# A nanobody against Lactonifactor acylphosphatase

The target was an acylphosphatase from Lactonifactor, possibly a single domain of the protein. Its site combined a short helix, the strand that followed it and neighboring strands and loops, presenting both charged and nonpolar side chains. The binder was a 124-residue nanobody (VHH). All structures and binding outcomes here were computer predictions, not measurements.

Target sequence: MKIRQRLRIMESSNQKDLKIKLFFLADQMGLSGWIQHEAEGIVAAEIQGEEECLNLYLEQSMALYHISKERLICGPAKKGEAAREGLKIG

Starting nanobody: QVQLVESGGGLVQPGGSLRLSCAASGFTISSYPMGWFRQDPGKEREFVAALGRRGDIAAYADSVKGRFTISRDNAKNTLYLQMNNPKPEDTAVYYCARSNLGYISEDPNNYNYWGQGTQVTVSS

Predicted structure:
Amino acid sequence: MKIRQRLRIMESSNQKDLKIKLFFLADQMGLSGWIQHEAEGIVAAEIQGEEECLNLYLEQSMALYHISKERLICGPAKKGEAAREGLKIG
Amino acid sequence: QVQLVESGGGLVQPGGSLRLSCAASGFTISSYPMGWFRQDPGKEREFVAALGRRGDIAAYADSVKGRFTISRDNAKNTLYLQMNNPKPEDTAVYYCARSNLGYISEDPNNYNYWGQGTQVTVSS
């Protein structure tokens, strides 16, 4: 099932370039949506794709980039695709 | 056994304040993300606020930002929701919930344990 998942991740001082890293992994996994800085120290994203692929993306992002679970906020998942194409980085 | 018991609901005047409590037993409240949700009759549960397990990160619904504050007292194993300047739209049954995730979620489907709820009514 295709879903859209909103995320916010609080950057730590040890995680420079987090936005870029999250973008490359999402692109590598064929996910679409957007990733951008929302505010200083906060990366926001809305990533869409198959639910299982999104769950794996979150797990791999945390493991590969050493993101502590305490710094992740997951918004509600919405069913269906947005009208946007591809993956954007801001 | 995991139990969550809400209290502190009641009638409040607009512009007043009310503090909800959620007494937790069967687990240590600082080991899990905790949240407050609310529900009107006939509607789905709506996210209000959540607190990460370390207690240093909180998330709020846009409709309550600046008015409500989530907090906890680890010694009492109790979660709180301070409701300042309530509006008639805040009238609902308020639920305390625990997630088994390690991170905050705004989705009620990611919470595994729920209290019985406490009614908050904001007079017009």

Numbering runs sequentially along each chain, not by an antibody scheme. At the start, the nanobody's CDR2 lay against target M10, E70, R71 and I73, while CDR3 ran along target L72 to G75 and reached K69 and R8. Each design was made from the current lead and compared with it.

## The target strand and its flanking charges

Design 1 made the change E106S in CDR3. The glutamate had formed a salt bridge with target R8, packed against G75 and shared a backbone hydrogen bond with C74. The predicted effect on binding was strongly unfavorable, and the starting design remained the lead. No reliable pose emerged. Serine is short and uncharged, so losing the link to R8 was a likely cause.

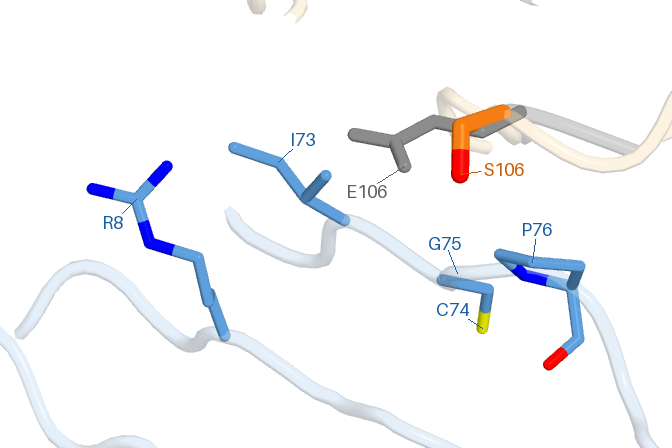
E106S near target R8 and I73 to P76, with the old side chain gray, the new one orange and target residues blue. These views use one predicted model apiece and draw its polar contacts as dashes; only those that persist from model to model count as bonds in the text.

Design 2 combined I57M, Y103H and E106D. Nanobody I57 had rested on target M10 and R71, Y103 on K69, L72 and C74, and E106 had paired with R8. With these changes in the lead, predicted binding was greatly weakened, and they were dropped. The complex could not be modelled confidently. All three altered contact residues, so none could be singled out.

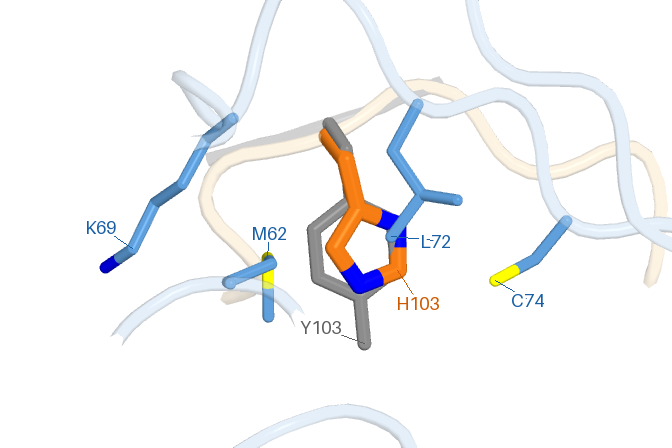
Y103H with target M62, K69, L72 and C74.

Design 3 introduced S31N in CDR1, I57L in CDR2 and N109R in CDR3. Of the old residues, only I57 had steady contacts, with target M10 and R71. The set improved predicted affinity and became the lead. L57 kept those contacts and added I73, while R109 grazed A77 and N31 made no steady contact. Leucine's differently branched side chain may have filled this patch better, though its contribution was not isolated.

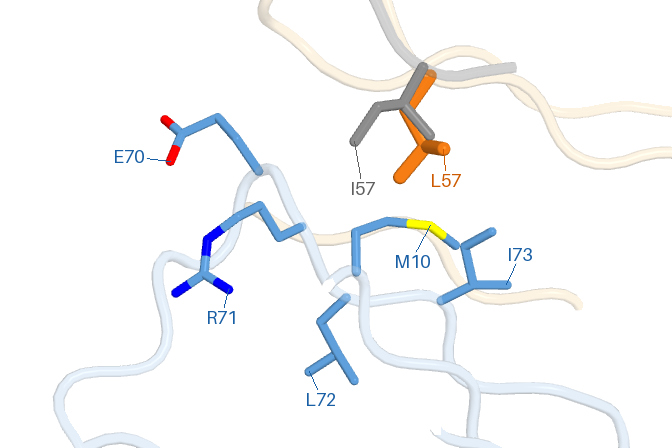
I57L with target M10 and E70 to I73.

Design 4 tried E106D alone. In the current lead, E106 bridged to target R8, bonded to the C74 backbone and lay against I73, G75 and P76. Modelled binding was sharply diminished, and glutamate stayed. There was no dependable pose. Aspartate keeps the charge but is one methylene shorter, suggesting that reach mattered as well as charge.

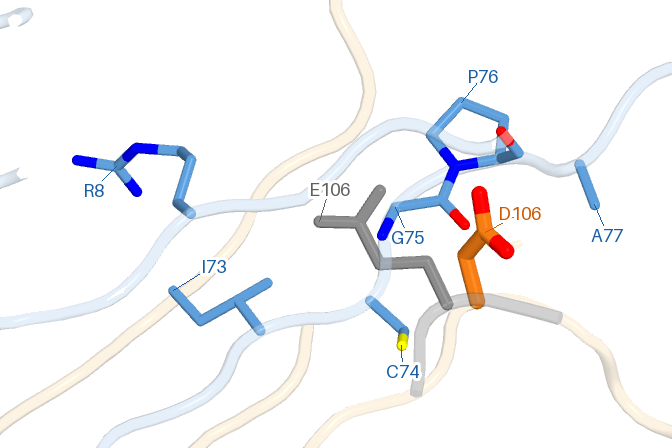
E106D with target R8 and I73 to A77.

Design 5 carried L57A, A59G and S105A. Nanobody L57 had covered target M10, R71 and I73, A59 had touched I73, and S105 had brushed C74. The computed effect was highly unfavorable for binding, so the lead was unchanged. No convincing pose was found. Trimming both CDR2 side chains probably removed nonpolar packing around I73, although S105A could also have contributed.

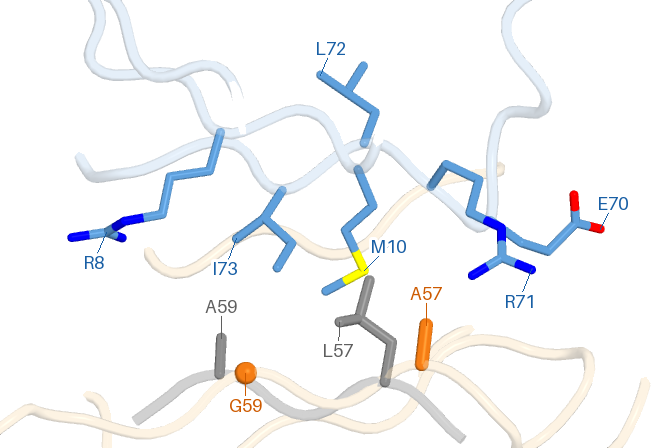
L57A and A59G with target R8, M10 and E70 to I73.

Design 6 paired R54H with E106K. Nanobody R54 had packed against target E70, and E106 had held its salt bridge to R8. When both were introduced, predicted binding became far weaker, and neither was kept. The pose was uncertain. Lysine would put a positive charge beside R8, a plausible source of repulsion, but the role of R54H could not be separated.

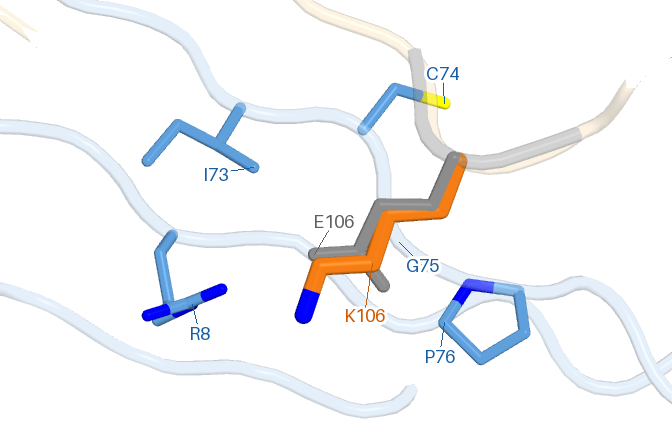
E106K laid onto the earlier design's pose, with target R8 and I73 to P76.

## CDR3 where the helix meets the strand

Design 7 combined A59T, G102V and I104N. Nanobody A59 and I104 had both packed on target I73, I104 had also hydrogen-bonded through its backbone to L72 and C74, and G102 had skimmed K69 and E70. These changes greatly weakened expected affinity and were discarded. No trustworthy pose resulted. More polar groups around I73 may have been costly, as may a branched residue replacing glycine.

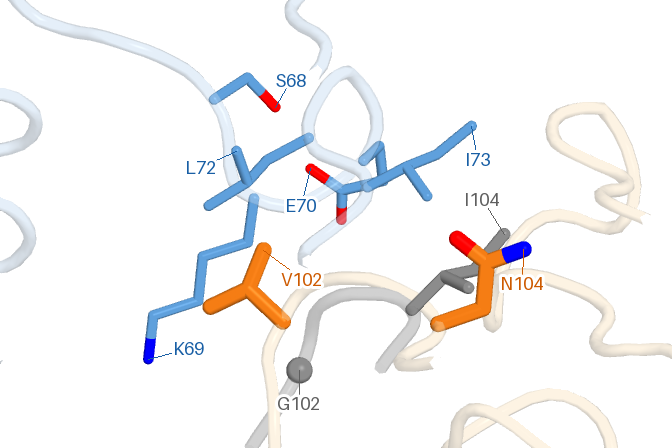
G102V and I104N laid onto the earlier design's pose, with target S68 to E70, L72 and I73.

Design 8 made the single change G102R, where glycine had only lightly touched target K69 and E70. Predicted binding was enhanced, and this became the lead. R102 packed against K69 and formed a salt bridge with E70. Arginine's long aliphatic stem and charged tip apparently suited a spot offering both a lysine chain to lie along and a carboxylate to pair with.

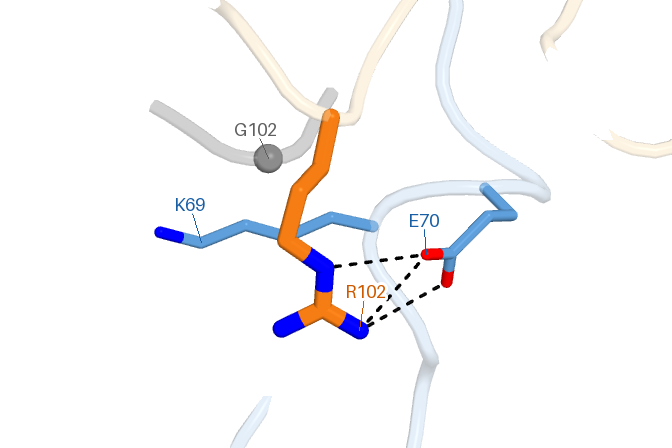
G102R with target K69 and E70.

Design 9 carried R102G, Y103R and Y111M. Nanobody R102 had engaged target K69 and E70, Y103 had packed on K69, L72 and C74, and Y111 had no steady contact. The predicted effect on binding was severely unfavorable, and the lead stood. The model gave no reliable placement. Earlier leads had docked with G102, so the reversion alone seemed insufficient to explain this. Replacing the aromatic ring with a positive charge near K69 was one suspect, though Y111M might have disturbed the loop.

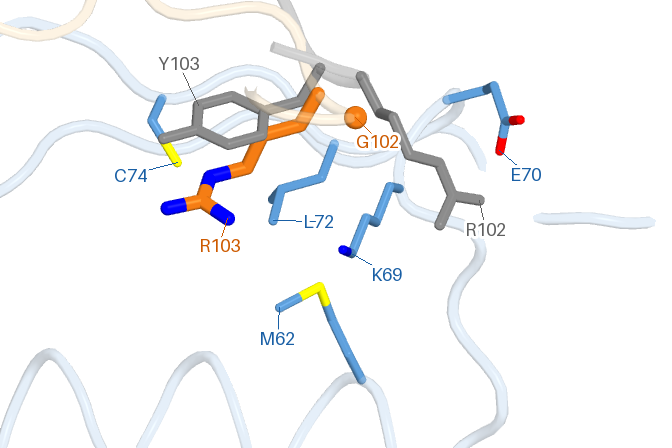
Y103R and R102G with target M62, K69, E70, L72 and C74.

Design 10 tested I104L. The isoleucine had packed on target I73 and made backbone hydrogen bonds with L72 and C74. With leucine in the lead, modelled binding was much weaker, so isoleucine was retained. L104 made the same contacts, which therefore did not explain the loss. Isoleucine's branch near the backbone favors an extended conformation and may have helped CDR3 pair with the target strand.

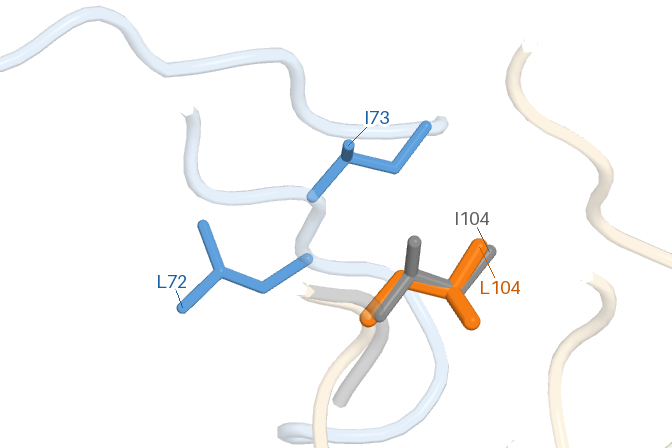
I104L with target L72 and I73.

## The rim and the helix face

Design 11 introduced D107T and N110E in CDR3, where neither old residue had a steady target contact. The pair improved predicted affinity and was carried forward as the lead. T107 lightly touched target G75 and P76, and E110 stayed clear. These marginal contacts offered little explanation, and an effect on loop shape was possible for either change.

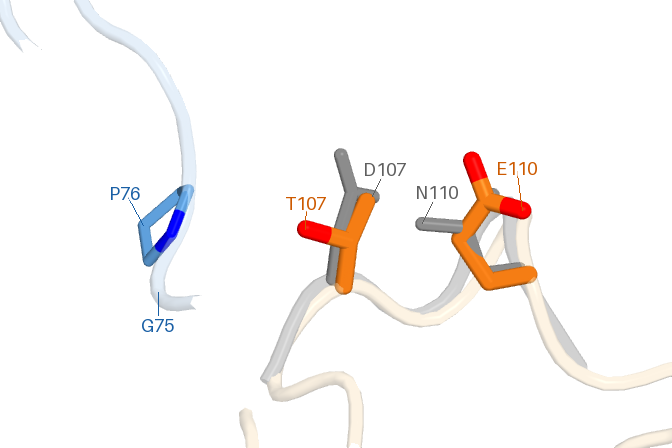
D107T and N110E with target G75 and P76.

Design 12 made S30N in CDR1, at a serine with no lasting contact. Computed binding was roughly preserved, and the lead was kept. N30 made no lasting contact either, consistent with a polar swap outside the interface.

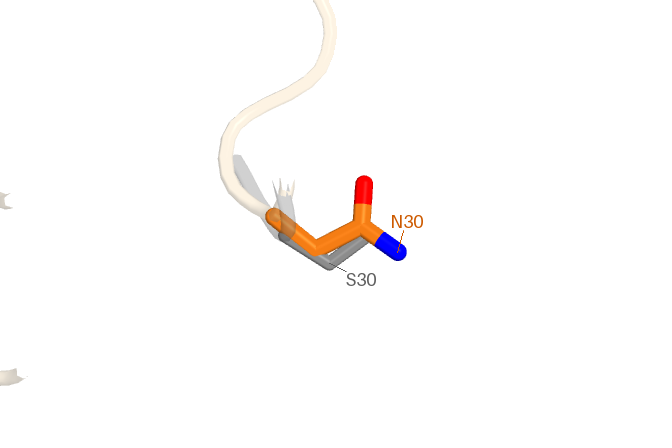
S30N, with no target residue close enough to be drawn.

Design 13 combined the reversions R102G and T107D. Nanobody R102 had packed on target K69 and E70 and paired with the latter, while T107 had grazed G75 and P76. The predicted effect was unfavorable for binding, and both were rejected. G102 only brushed the helix, D107 packed on P76, and nanobody R54 also lost its salt bridge to E70. A looser hold on E70 fitted the result of design 8, though T107D may have shared the cost.

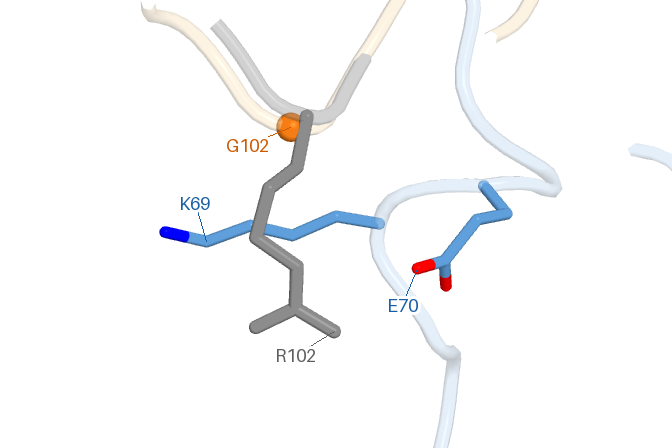
R102G with target K69 and E70.

Design 14 paired L57R with Y103V. Nanobody L57 had sat on target M10, R71 and I73, and Y103 on K69, L72 and C74. When these entered the lead, expected binding was greatly weakened, so neither was adopted. No pose was credible. Arginine would bring a like charge toward R71, and valine offers much less surface than tyrosine. Either could have been responsible.

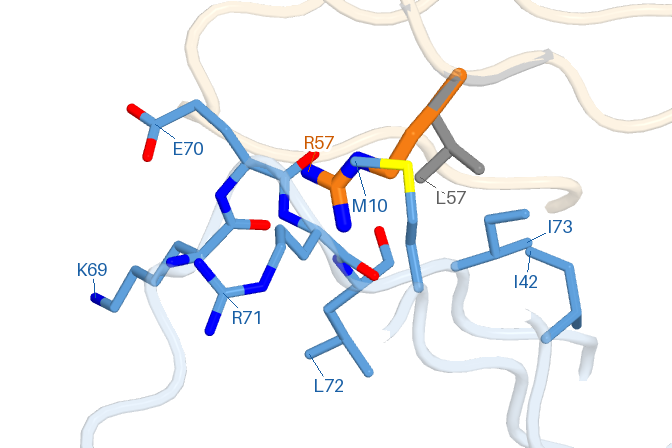
L57R laid onto the earlier design's pose, with target M10, I42 and K69 to I73.

## Along CDR3

Design 15 tried N112D, at an asparagine that did not steadily touch the target. This left predicted affinity about as it was, and the change was not kept. D112 also stayed off the target, so its charge presumably had little to act on.

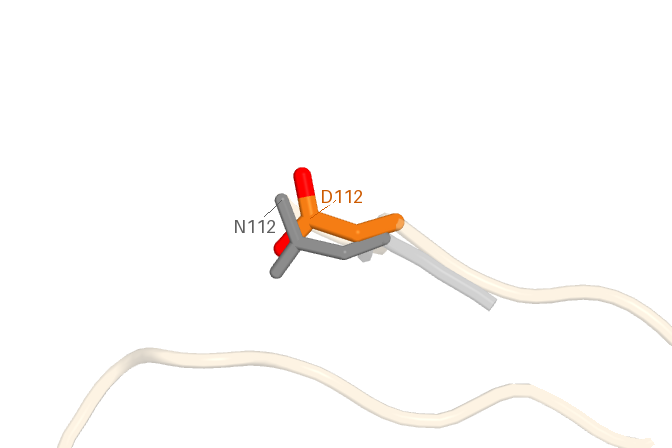
N112D, with no target residue near enough to be drawn.

Design 16 made E106N. The glutamate had paired with target R8, packed on I73 and G75 and bonded to the C74 backbone. Predicted binding was heavily diminished, and the lead held. No reliable pose was obtained. Asparagine is both shorter and neutral, again suggesting a need for glutamate's length and charge together.

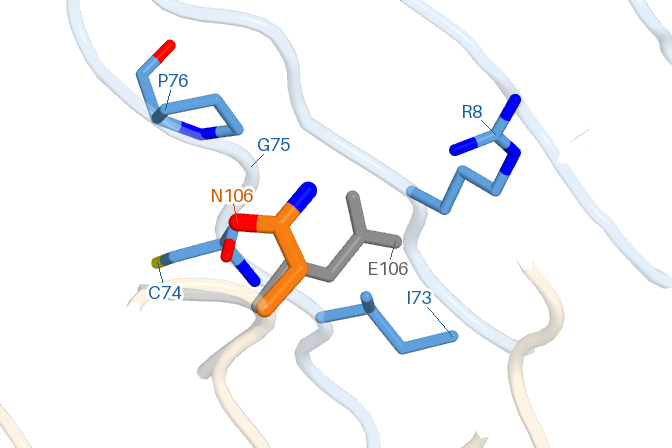
E106N laid onto the earlier design's pose, with target R8 and I73 to P76.

Design 17 tested S105F, where serine had made only glancing contact with target C74. The computed effect on binding was strongly unfavorable, and serine stayed. The nanobody could not be placed with confidence. Position 105 lay between residues that bonded to the target backbone, so a bulky ring may have crowded that pairing.

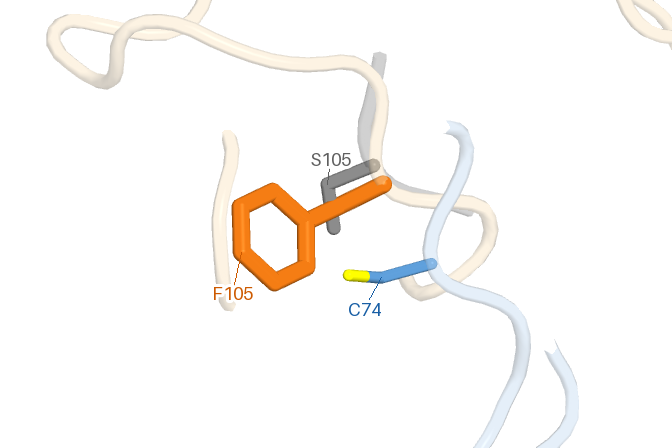
S105F with target C74.

## What the target wants from a binder

The best overall was design 11, carrying S31N, I57L, G102R, D107T, N109R and N110E. Its predicted binding was far better than that of the start, and its modelled interface was confident.

Final nanobody: QVQLVESGGGLVQPGGSLRLSCAASGFTISNYPMGWFRQDPGKEREFVAALGRRGDLAAYADSVKGRFTISRDNAKNTLYLQMNNPKPEDTAVYYCARSNLRYISETPREYNYWGQGTQVTVSS

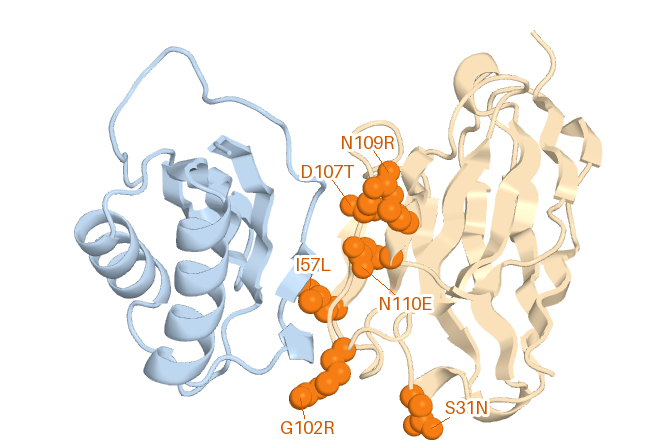
The whole final complex, with the target pale blue, the nanobody pale orange and side chains that differ from the start as orange spheres.

The predictions favored a CDR3 that paired backbone to backbone with target L72 and C74, using isoleucine at 104 and glutamate at 106, the latter reaching target R8. Serine fared much better than phenylalanine between them. Tyrosine at 103 covered target K69, L72 and C74, and nonpolar L57 and A59 packed around target I73, although those three positions were only changed alongside others.

At the helix, the models favored positive charge around target E70, which formed salt bridges with nanobody R53, R54 and R102. R54 also hydrogen-bonded to target S68. Among these arginines, only R102 had its benefit isolated.

The predictions argued against shortening, neutralizing or reversing the charge of E106, against bulk at 105, and against even leucine at 104. Less directly, they disfavored small or charged residues at 57 and loss of the tyrosine at 103. Polar swaps at 30 and 112 made little predicted difference, and the like-charge approach of framework K65 to target R8 remained untested.